Target, a transmembrane protein from Ralstonia solanacearum (possibly one domain of it): MARIQDSLKRLWQAKAAALKWLGDTLIRWTPTVATLIGGIWVYQQFSLSGGTDWTLNPSIETEVLRYQGDLALVVVHVRVKNPLNKVVDIHPANGKFDVRIKKTPTDQASATVIDPDDDGELIAHASLLPEDGYEFLPNADFDNVTSVVLPTGILVSITADIQYHDDYVSVSRIVRVKPEDEKDAAPPGSSRRSARATAHAK

Starting binder, a 73-residue minibinder: EKLLITYRRAPSAKSLMVEFILVLIDEDGDVEAYTYERRFPNPDAPYDREEVLREAIQSLPPDARERVLRAMQ

Predicted complex (target, then binder):
């Protein structure tokens, strides 16, 4: 009995010493390991979110005002949100901020697939990028406005493209050029209804 | 009710964006537009356009989906 208890006590003491040594070793190296993990994390954050990659969330809102005769003033609001904590500083040497408006044919058979780059007639093109550039600050939401006079009754595709370095973001909207004060208009959502769904790559 | 479908490819150095806009045009000329985009991880990624269009249709609210499917018949 006494020898067995002494052996068990020595085994427990050896395990306790190993655990203490392990604990002391982890404590001694915790600042170093935390620094390395933190450095790797910052490097990955910089590489993944800030160093070479960016995004912007553009959206298009339109206002169609009566202008003159059968013409309307189409006011295009390109709202741009920067959802990241990195500044996106676009200037002519490294990017573009363009709005294109194409007339969309409507005399096609139903369910016809149209490529607006091939089948659309370009009727307006504007740059919203100042010569000195545009700085999209983190978490800010900017409204960039352009306007164009278009015939009423046409269907148009409005595309906003923001290019920065070797990548870009784009948003499109289909709008009927119909002045908003025209008659007791349909509920405000019906001609402006646009839903965007994004799927991840498989 | 008439359906217009626009299709656009937007390749970059890092990715390919494929966009469909499904436009329902009623008898009065009023429109409802639904945008769907699919992003692939390289600019030359192979894809099936009809598969992406099917995904776009499936992403619609139920009432819009029925109207689109009816217009495609």
């Amino acid at each position: 009995m006494a020898r067995i208890q002494d052996s068990l006590k020595r085994l427990w003491q050896a395990k306790a010493a190993a655990l203490k040594w392990l604990g002391d070793t982890l404590i001694r190296w915790t600042p170093t390991v935390a620094t390395l993990i933190g450095g790797i994390w910052v490097y990955q954050q910089f590489s993944l979110s800030g160093g070479t990659d960016w995004t912007l969330n553009p959206s298009i809102e339109t206002e169609v005002l009566r202008y003159q005769g059968d013409l309307a003033l189409v006011v295009v609001h390109v709202r741009v949100k920067n959802p990241l904590n990195k500044v996106v500083d676009i200037h002519p040497a490294n990017g573009k901020f363009d709005v294109r408006i194409k007339k969309t044919p409507t005399d096609q058979a139903s369910a016809t697939v149209i490529d607006p780059d091939d089948d659309g007639e370009l009727i307006a093109h504007a740059s919203l990028l100042p010569e000195d550039g545009y700085e999209f600050l983190p978490n800010a939401d900017f409204d960039n406005v352009t306007s164009v006079v278009l015939p009423t009754g046409i269907l148009v595709s409005i595309t906003a493209d923001i290019q920065y370095h070797d990548d870009y973001v784009s948003v499109s909207r289909i709008v009927r050029v119909k002045p908003e004060d025209e008659k007791d208009a349909a509920p405000p959502g019906s001609s402006r209804r646009s839903a965007r769904a994004t799927a991840h790559a498989k | 009710e008439k359906l217009l479908i626009t299709y656009r490819r937007a390749p970059s150095a890092k990715s390919l964006m494929v966009e469909f806009i499904l436009v329902l045009i009623d008898e009065d000329g009023d429109v409802e537009a639904y945008t769907y985009e699919r992003r692939f991880p390289n600019p030359d990624a192979p894809y099936d356009r009809e598969e992406v269009l099917r995904e776009a249709i499936q992403s619609l609210p139920p009432d819009a989906r029925e109207r689109v499917l009816r217009a495609m018949q």

The binder meets the target along two edges. Its strand 1 runs beside target residues A111 to I114, where L3, I5 and Y7 form backbone hydrogen bonds and L3, L4 and I5 add nonpolar packing. Its strand 3 runs beside target residues R193 to A201: T35 pairs with A197 through the backbone, while E32 and E37 form salt bridges with R193 and R196. Between them, strand 2 places I21 and V23 against I174. Polar and charged target groups surround these patches, including R100, D167, S170, S172 and K178.

All structures and rankings here come from a structure prediction model's confidence in the interface; nothing has been measured in the lab. Each mutant is compared with the reference, the best design so far, which at first is the starting binder.

The first mutant, E19D/A33G, ranks level with the reference, which stays. E19, on strand 2, hydrogen-bonds to target S172; D19 only grazes S170. A33, on strand 3, lightly touches I174 and R193 to A195, and G33 loses even that. Aspartate keeps the charge but is shorter, which probably explains the lost hydrogen bond.

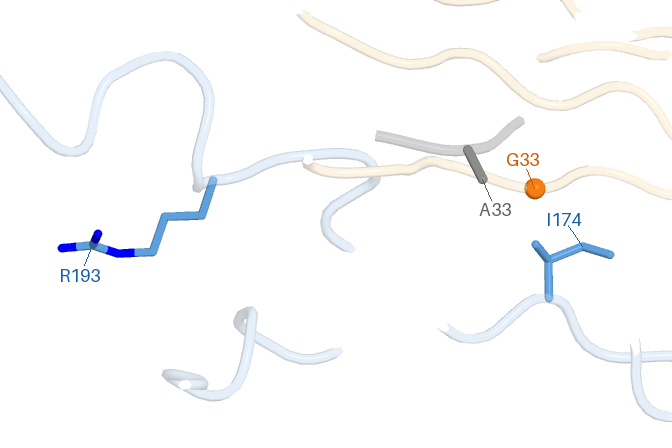
A33G on strand 3, near target I174 and R193, with the old side chain in gray, the new one in orange and the target in blue. Throughout, dashed lines are the polar contacts of just the one model drawn; some don't hold up in repeat predictions, and the text doesn't count them.

K14H also ranks level, so the reference is unchanged. K14 sits in the loop after strand 1, lightly touching target T52, D166 and D167. H14 makes similarly light contact with D53 and D167. Neither side chain is firmly engaged, which may be why the swap matters little.

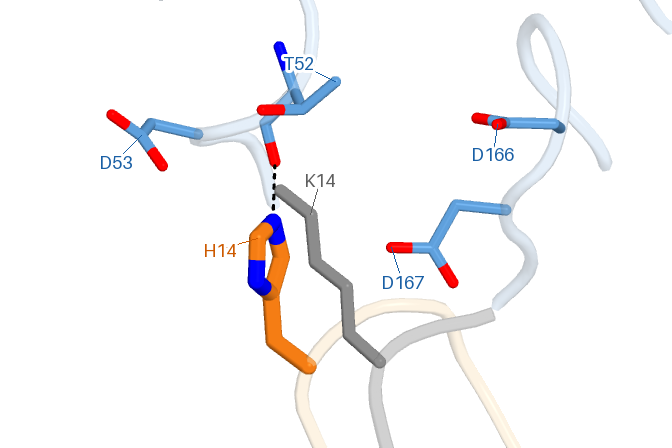
K14H in the loop after strand 1, beside target T52, D53, D166 and D167.

With E37V/R38K, both on strand 3, the ranking again does not move and the reference stands. E37 forms a salt bridge with target R196 and packs on T198; V37 holds neither contact. Residue 38 has no lasting contact before or after. Valine has no charge to offer R196, yet the prediction shows no penalty for the pair.

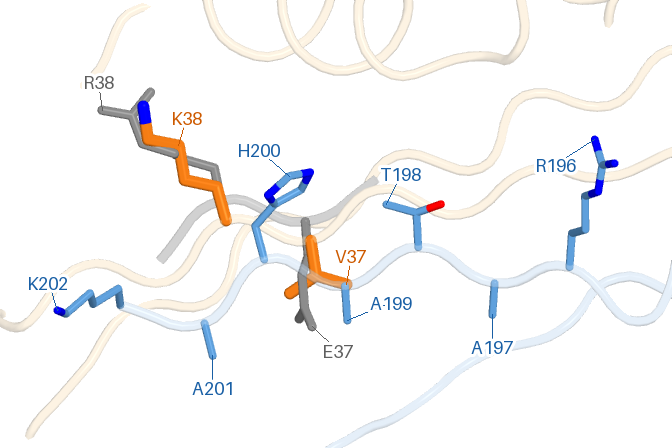
E37V and R38K on strand 3, with target R196 to K202.

A13F/A71V ranks about the same, and the reference is kept. A13, in the loop after strand 1, packs on target D166, and so does the larger F13. On helix 2, residue 71 brushes S110 and A111 with either side chain. An aromatic ring has little to gain from an acidic neighbor, a plausible reason for the flat result.

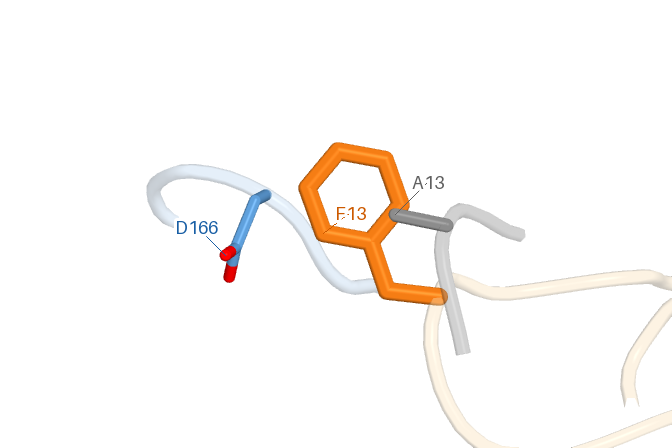
A13F in the loop after strand 1, against target D166.

E19Y ranks far lower than the reference, which remains in place. The hydrogen bond from E19 to target S172 disappears, and Y19 only skims S170. Nearby, A10 loses its backbone hydrogen bond to Y168 and S12 its packing there, although R8 gains a salt bridge with D117. Tyrosine is bulkier than glutamate and uncharged, so it probably fits this polar spot poorly; the smaller, still acidic D19 did no such harm.

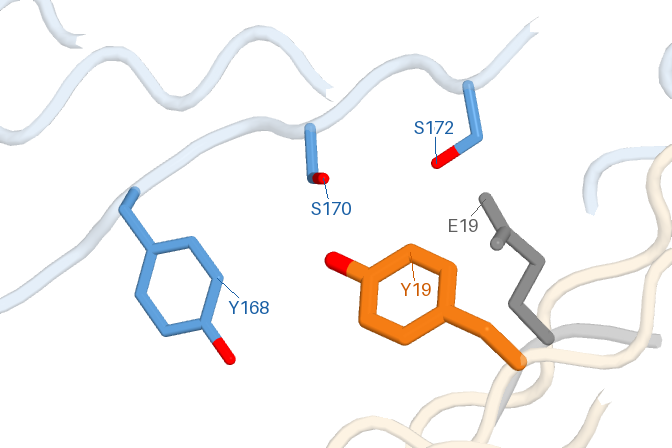
E19Y on strand 2, facing target Y168, S170 and S172.

P61Y leaves the ranking where it was, and the reference carries on. Residue 61 lies in a loop and has no lasting target contact as proline or as tyrosine. The one gain is elsewhere, a backbone hydrogen bond from A71 to target S110. A side chain that does not engage the target can plausibly change without consequence.

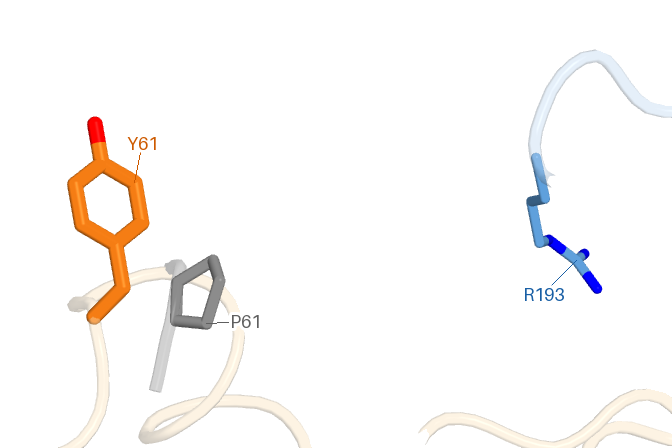
P61Y in a binder loop, with target R193 nearby.

R38H, on strand 3, is equally neutral, and the reference does not change. Neither arginine nor histidine at 38 holds a lasting contact with the target, which likely accounts for the result.

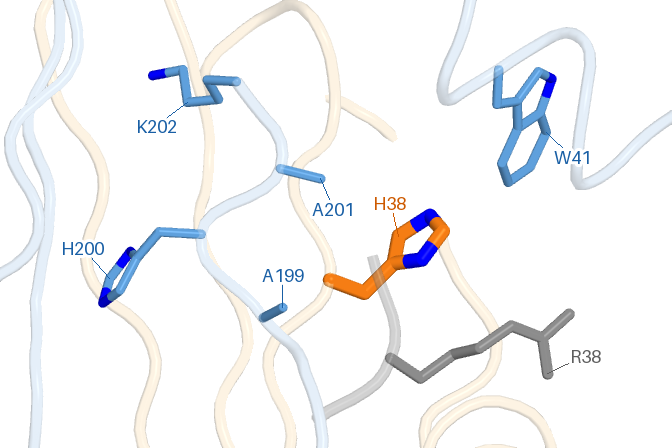
R38H on strand 3, with target W41 and A199 to K202.

T6Y/Y7F, on strand 1, ranks lower, so the reference stays. T6 packs on target P116. Y6 reaches further, hydrogen-bonding to T104 and packing on T104, I114, S157 and I174, while F7 keeps the backbone pairing with I114. Meanwhile E19 loses its hydrogen bond to S172 and M72 its packing on A111. The much larger Y6 may disturb its surroundings, but the two swaps are not separated.

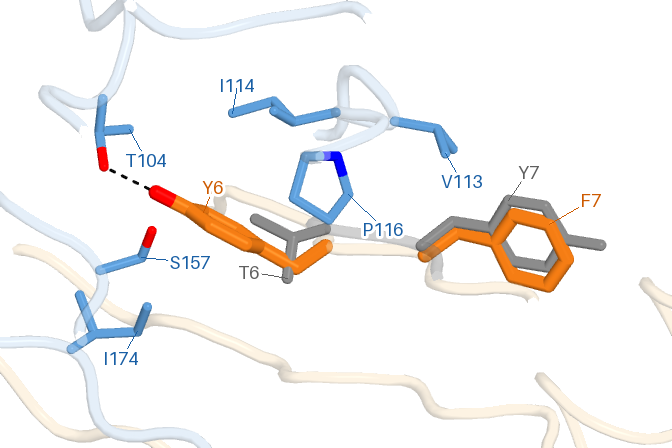
T6Y and Y7F on strand 1, among target T104, V113, I114, P116, S157 and I174.

Y36F ranks level and the reference is retained. On strand 3, Y36 packs on target A199; F36 packs on A197 instead. The two side chains differ only by a hydroxyl, so the aromatic ring is probably what counts against these small alanines.

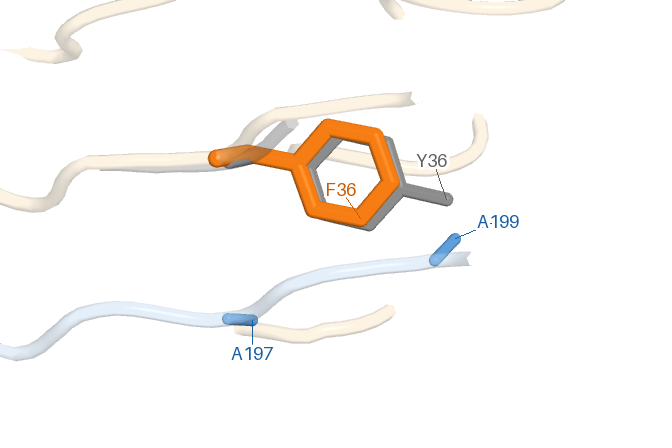
Y36F on strand 3, over target A197 and A199.

G29E, at the start of strand 3, makes no real difference to the ranking, and the reference holds. G29 gives a backbone hydrogen bond to target R176, which E29 lacks, and M72 loses its packing on A111. The contacts do not explain why these losses cost nothing.

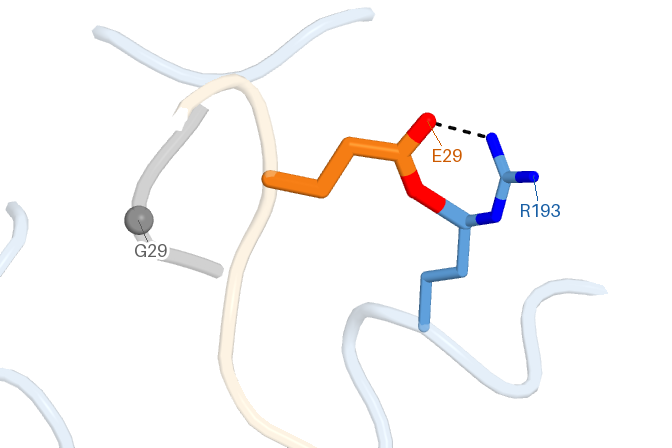
G29E at the start of strand 3, near target R193, with the old binder laid onto the new pose.

L3H/E37K ranks far lower, and the reference stays. L3, on strand 1, packs on target A111 and forms backbone hydrogen bonds with S110 and A111; E37, on strand 3, bridges to R196. The model finds no placement of this mutant it trusts, so there are no new contacts to compare. K37 would bring positive charge towards R196, and H3 replaces a nonpolar side chain with a more polar one. Either could contribute, and the pair does not show which.

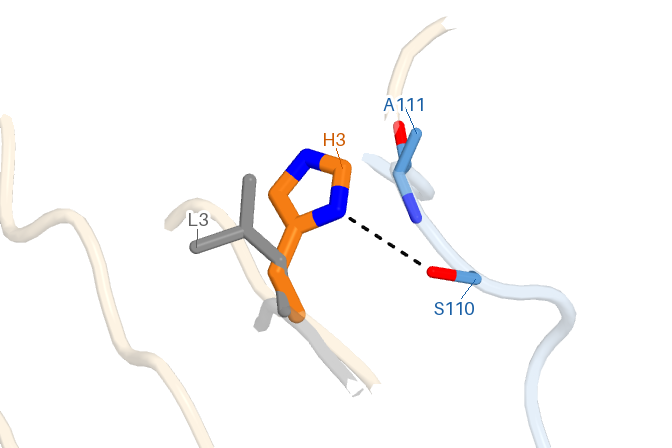
L3H on strand 1, beside target S110 and A111.

R8L ranks far lower too, leaving the reference as it was. R8, on strand 1, lies close to the like-charged target R100 but hydrogen-bonds to S170 and S172. L8 merely touches S170, V171 and S172. Leucine cannot form side-chain hydrogen bonds, a likely reason for the drop. New contacts from V31 to R176 and from A71 to S110 do not make up for it.

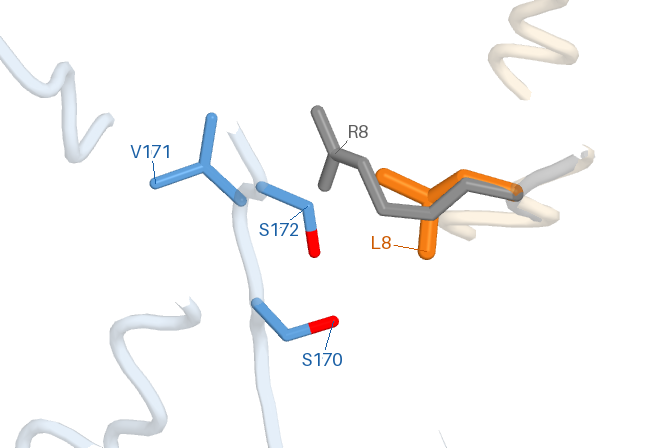
R8L on strand 1, by target S170, V171 and S172, with the old binder laid onto the new pose.

K14R/E50D ranks about the same, and the reference persists. In the loop after strand 1, R14 gains a hydrogen bond to target T52 where K14 had only light contact. E50, on helix 1, is away from the target, as is D50. Both swaps preserve charge, which fits the small effect.

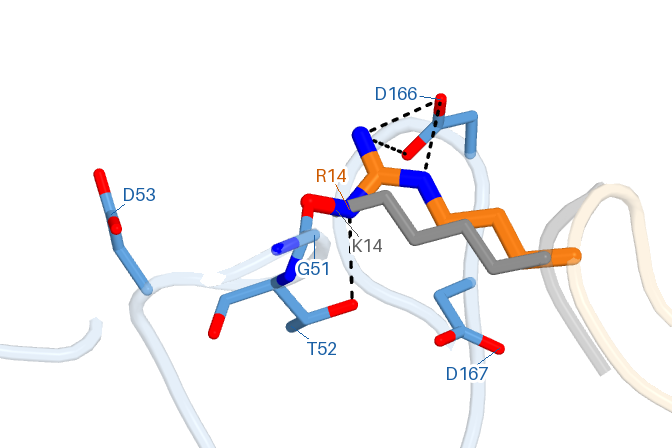
K14R in the loop after strand 1, with target G51, T52, D53, D166 and D167.

L3N ranks lower, so the reference is not replaced. N3 keeps the backbone hydrogen bonds to target S110 and A111, still packs on A111, and even adds side-chain hydrogen bonds to both residues. More contacts do not bring a better ranking here. Asparagine is polar where leucine is greasy, and that loss of nonpolar character may be the cost.

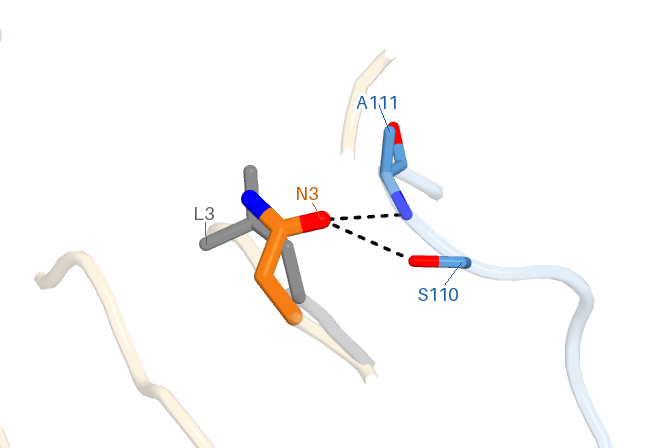
L3N on strand 1, beside target S110 and A111.

K2A/R49V ranks lower as well, and the reference remains. K2, at the start of strand 1, hydrogen-bonds to the backbone of target T106 and Q108 and packs on S110; A2 only brushes S110. R49, on helix 1, loses a slight contact with V113. The whole binder also settles differently. Alanine is too short and nonpolar to replace lysine's hydrogen bonds, a probable factor, though the swaps come together.

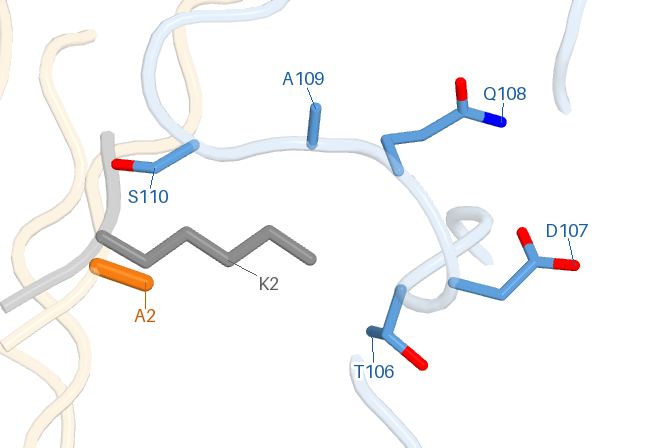
K2A at the start of strand 1, along target T106 to S110.

R39W ranks higher than the reference and takes its place. R39, at the end of strand 3, barely reaches target H200. W39 packs on H200 and pairs through its backbone with A199 and A201, extending the strand pairing. Near the other edge, A10 and S12 lose contacts with Y168, while P11 and A13 gain backbone hydrogen bonds to Y168 and D167. Tryptophan's broad aromatic surface probably suits H200 better than arginine does.

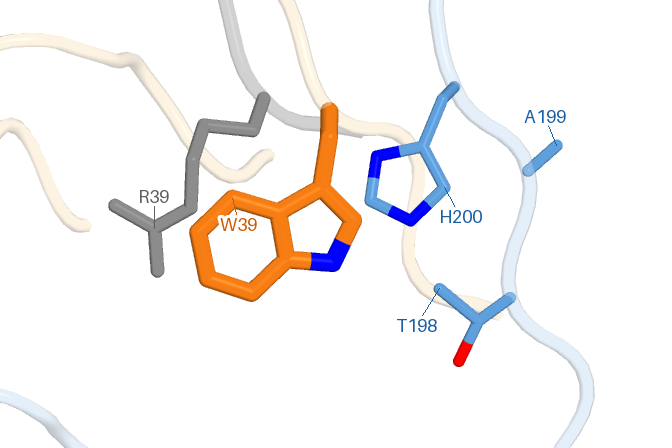
R39W at the end of strand 3, against target T198, A199 and H200.

K2Y/V31I, built on the W39 design, ranks higher again and becomes the new reference. Y2 keeps a hydrogen bond to the backbone of target Q108 and packs on Q108, A109 and S110. On strand 3, V31 packs only on R176, whereas I31 also covers L155, I174 and V175. Both new side chains are larger and offer more packing surface, which may help, but the gain cannot be divided between them.

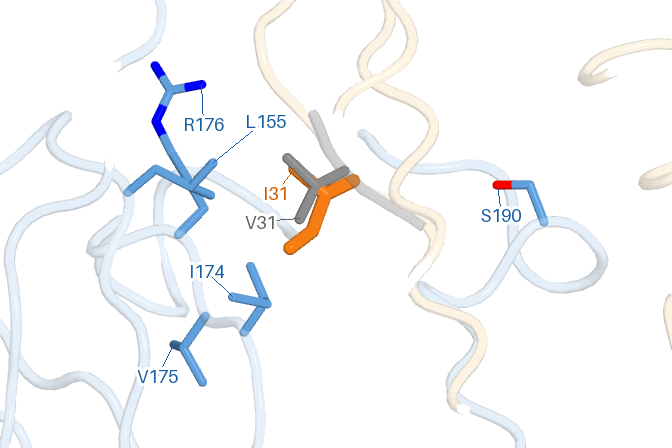
V31I on strand 3, among target L155, I174, V175, R176 and S190.

A10V, added to that design, ranks higher and is carried forward. A10, late in strand 1, just touches target Y168 and S170; V10 packs on both. S12 gives up its contacts with D167 and Y168, while Y2 gains a side-chain hydrogen bond to Q108. Valine's extra nonpolar bulk likely fills this spot better than alanine.

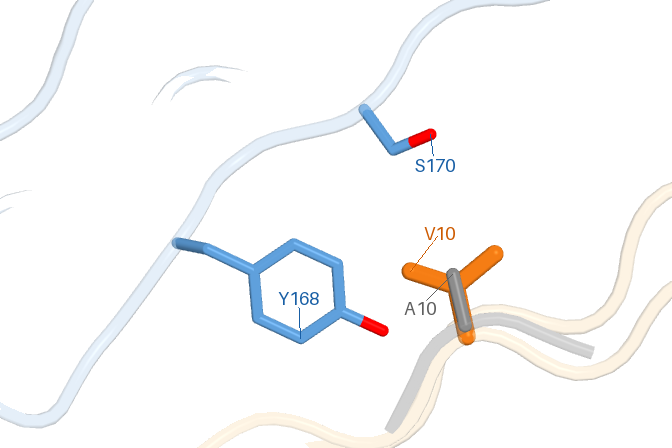
A10V late in strand 1, over target Y168 and S170.

The best design overall carries R39W, K2Y, V31I and A10V, and ranks far higher than the starting binder: EYLLITYRRVPSAKSLMVEFILVLIDEDGDIEAYTYERWFPNPDAPYDREEVLREAIQSLPPDARERVLRAMQ

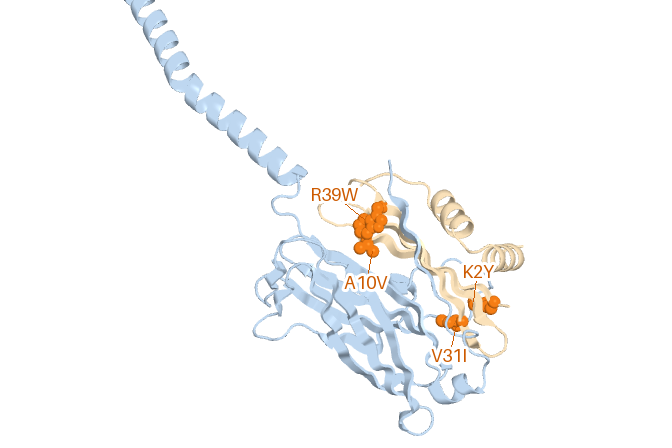
The whole final complex, with the target in pale blue, the binder in pale orange and the side chains that differ from the start as orange spheres.

The predictions favor a binder that lines both edges of this site with strands. On strand 1, position 3 wants a nonpolar side chain such as leucine beside A111: asparagine ranks lower despite extra hydrogen bonds, and histidine fails in a pair. Position 2 appears to want a long side chain that can hydrogen-bond near Q108 and pack on S110, though both swaps there came with others. Position 8 favors arginine, which hydrogen-bonds to S170, over leucine. Position 10 favors valine against Y168 and S170.

On strand 3, the predictions favor tryptophan at 39 against H200 and an aromatic ring at 36 over the alanines. Isoleucine at 31 may help through L155, I174 and V175, but its effect is not isolated. E37 bridges to R196, yet valine is tolerated there alongside R38K; lysine is a risk, seen only together with L3H.

Tyrosine is best avoided at 19, on strand 2, and is doubtful at 6, where it was tried only with Y7F. Positions 14, 38 and 61 tolerate the changes tried and look like poor places to seek gains. Above all, adding contacts is no guarantee: here the predictions reward side chains whose size and polarity match the target surface beside them.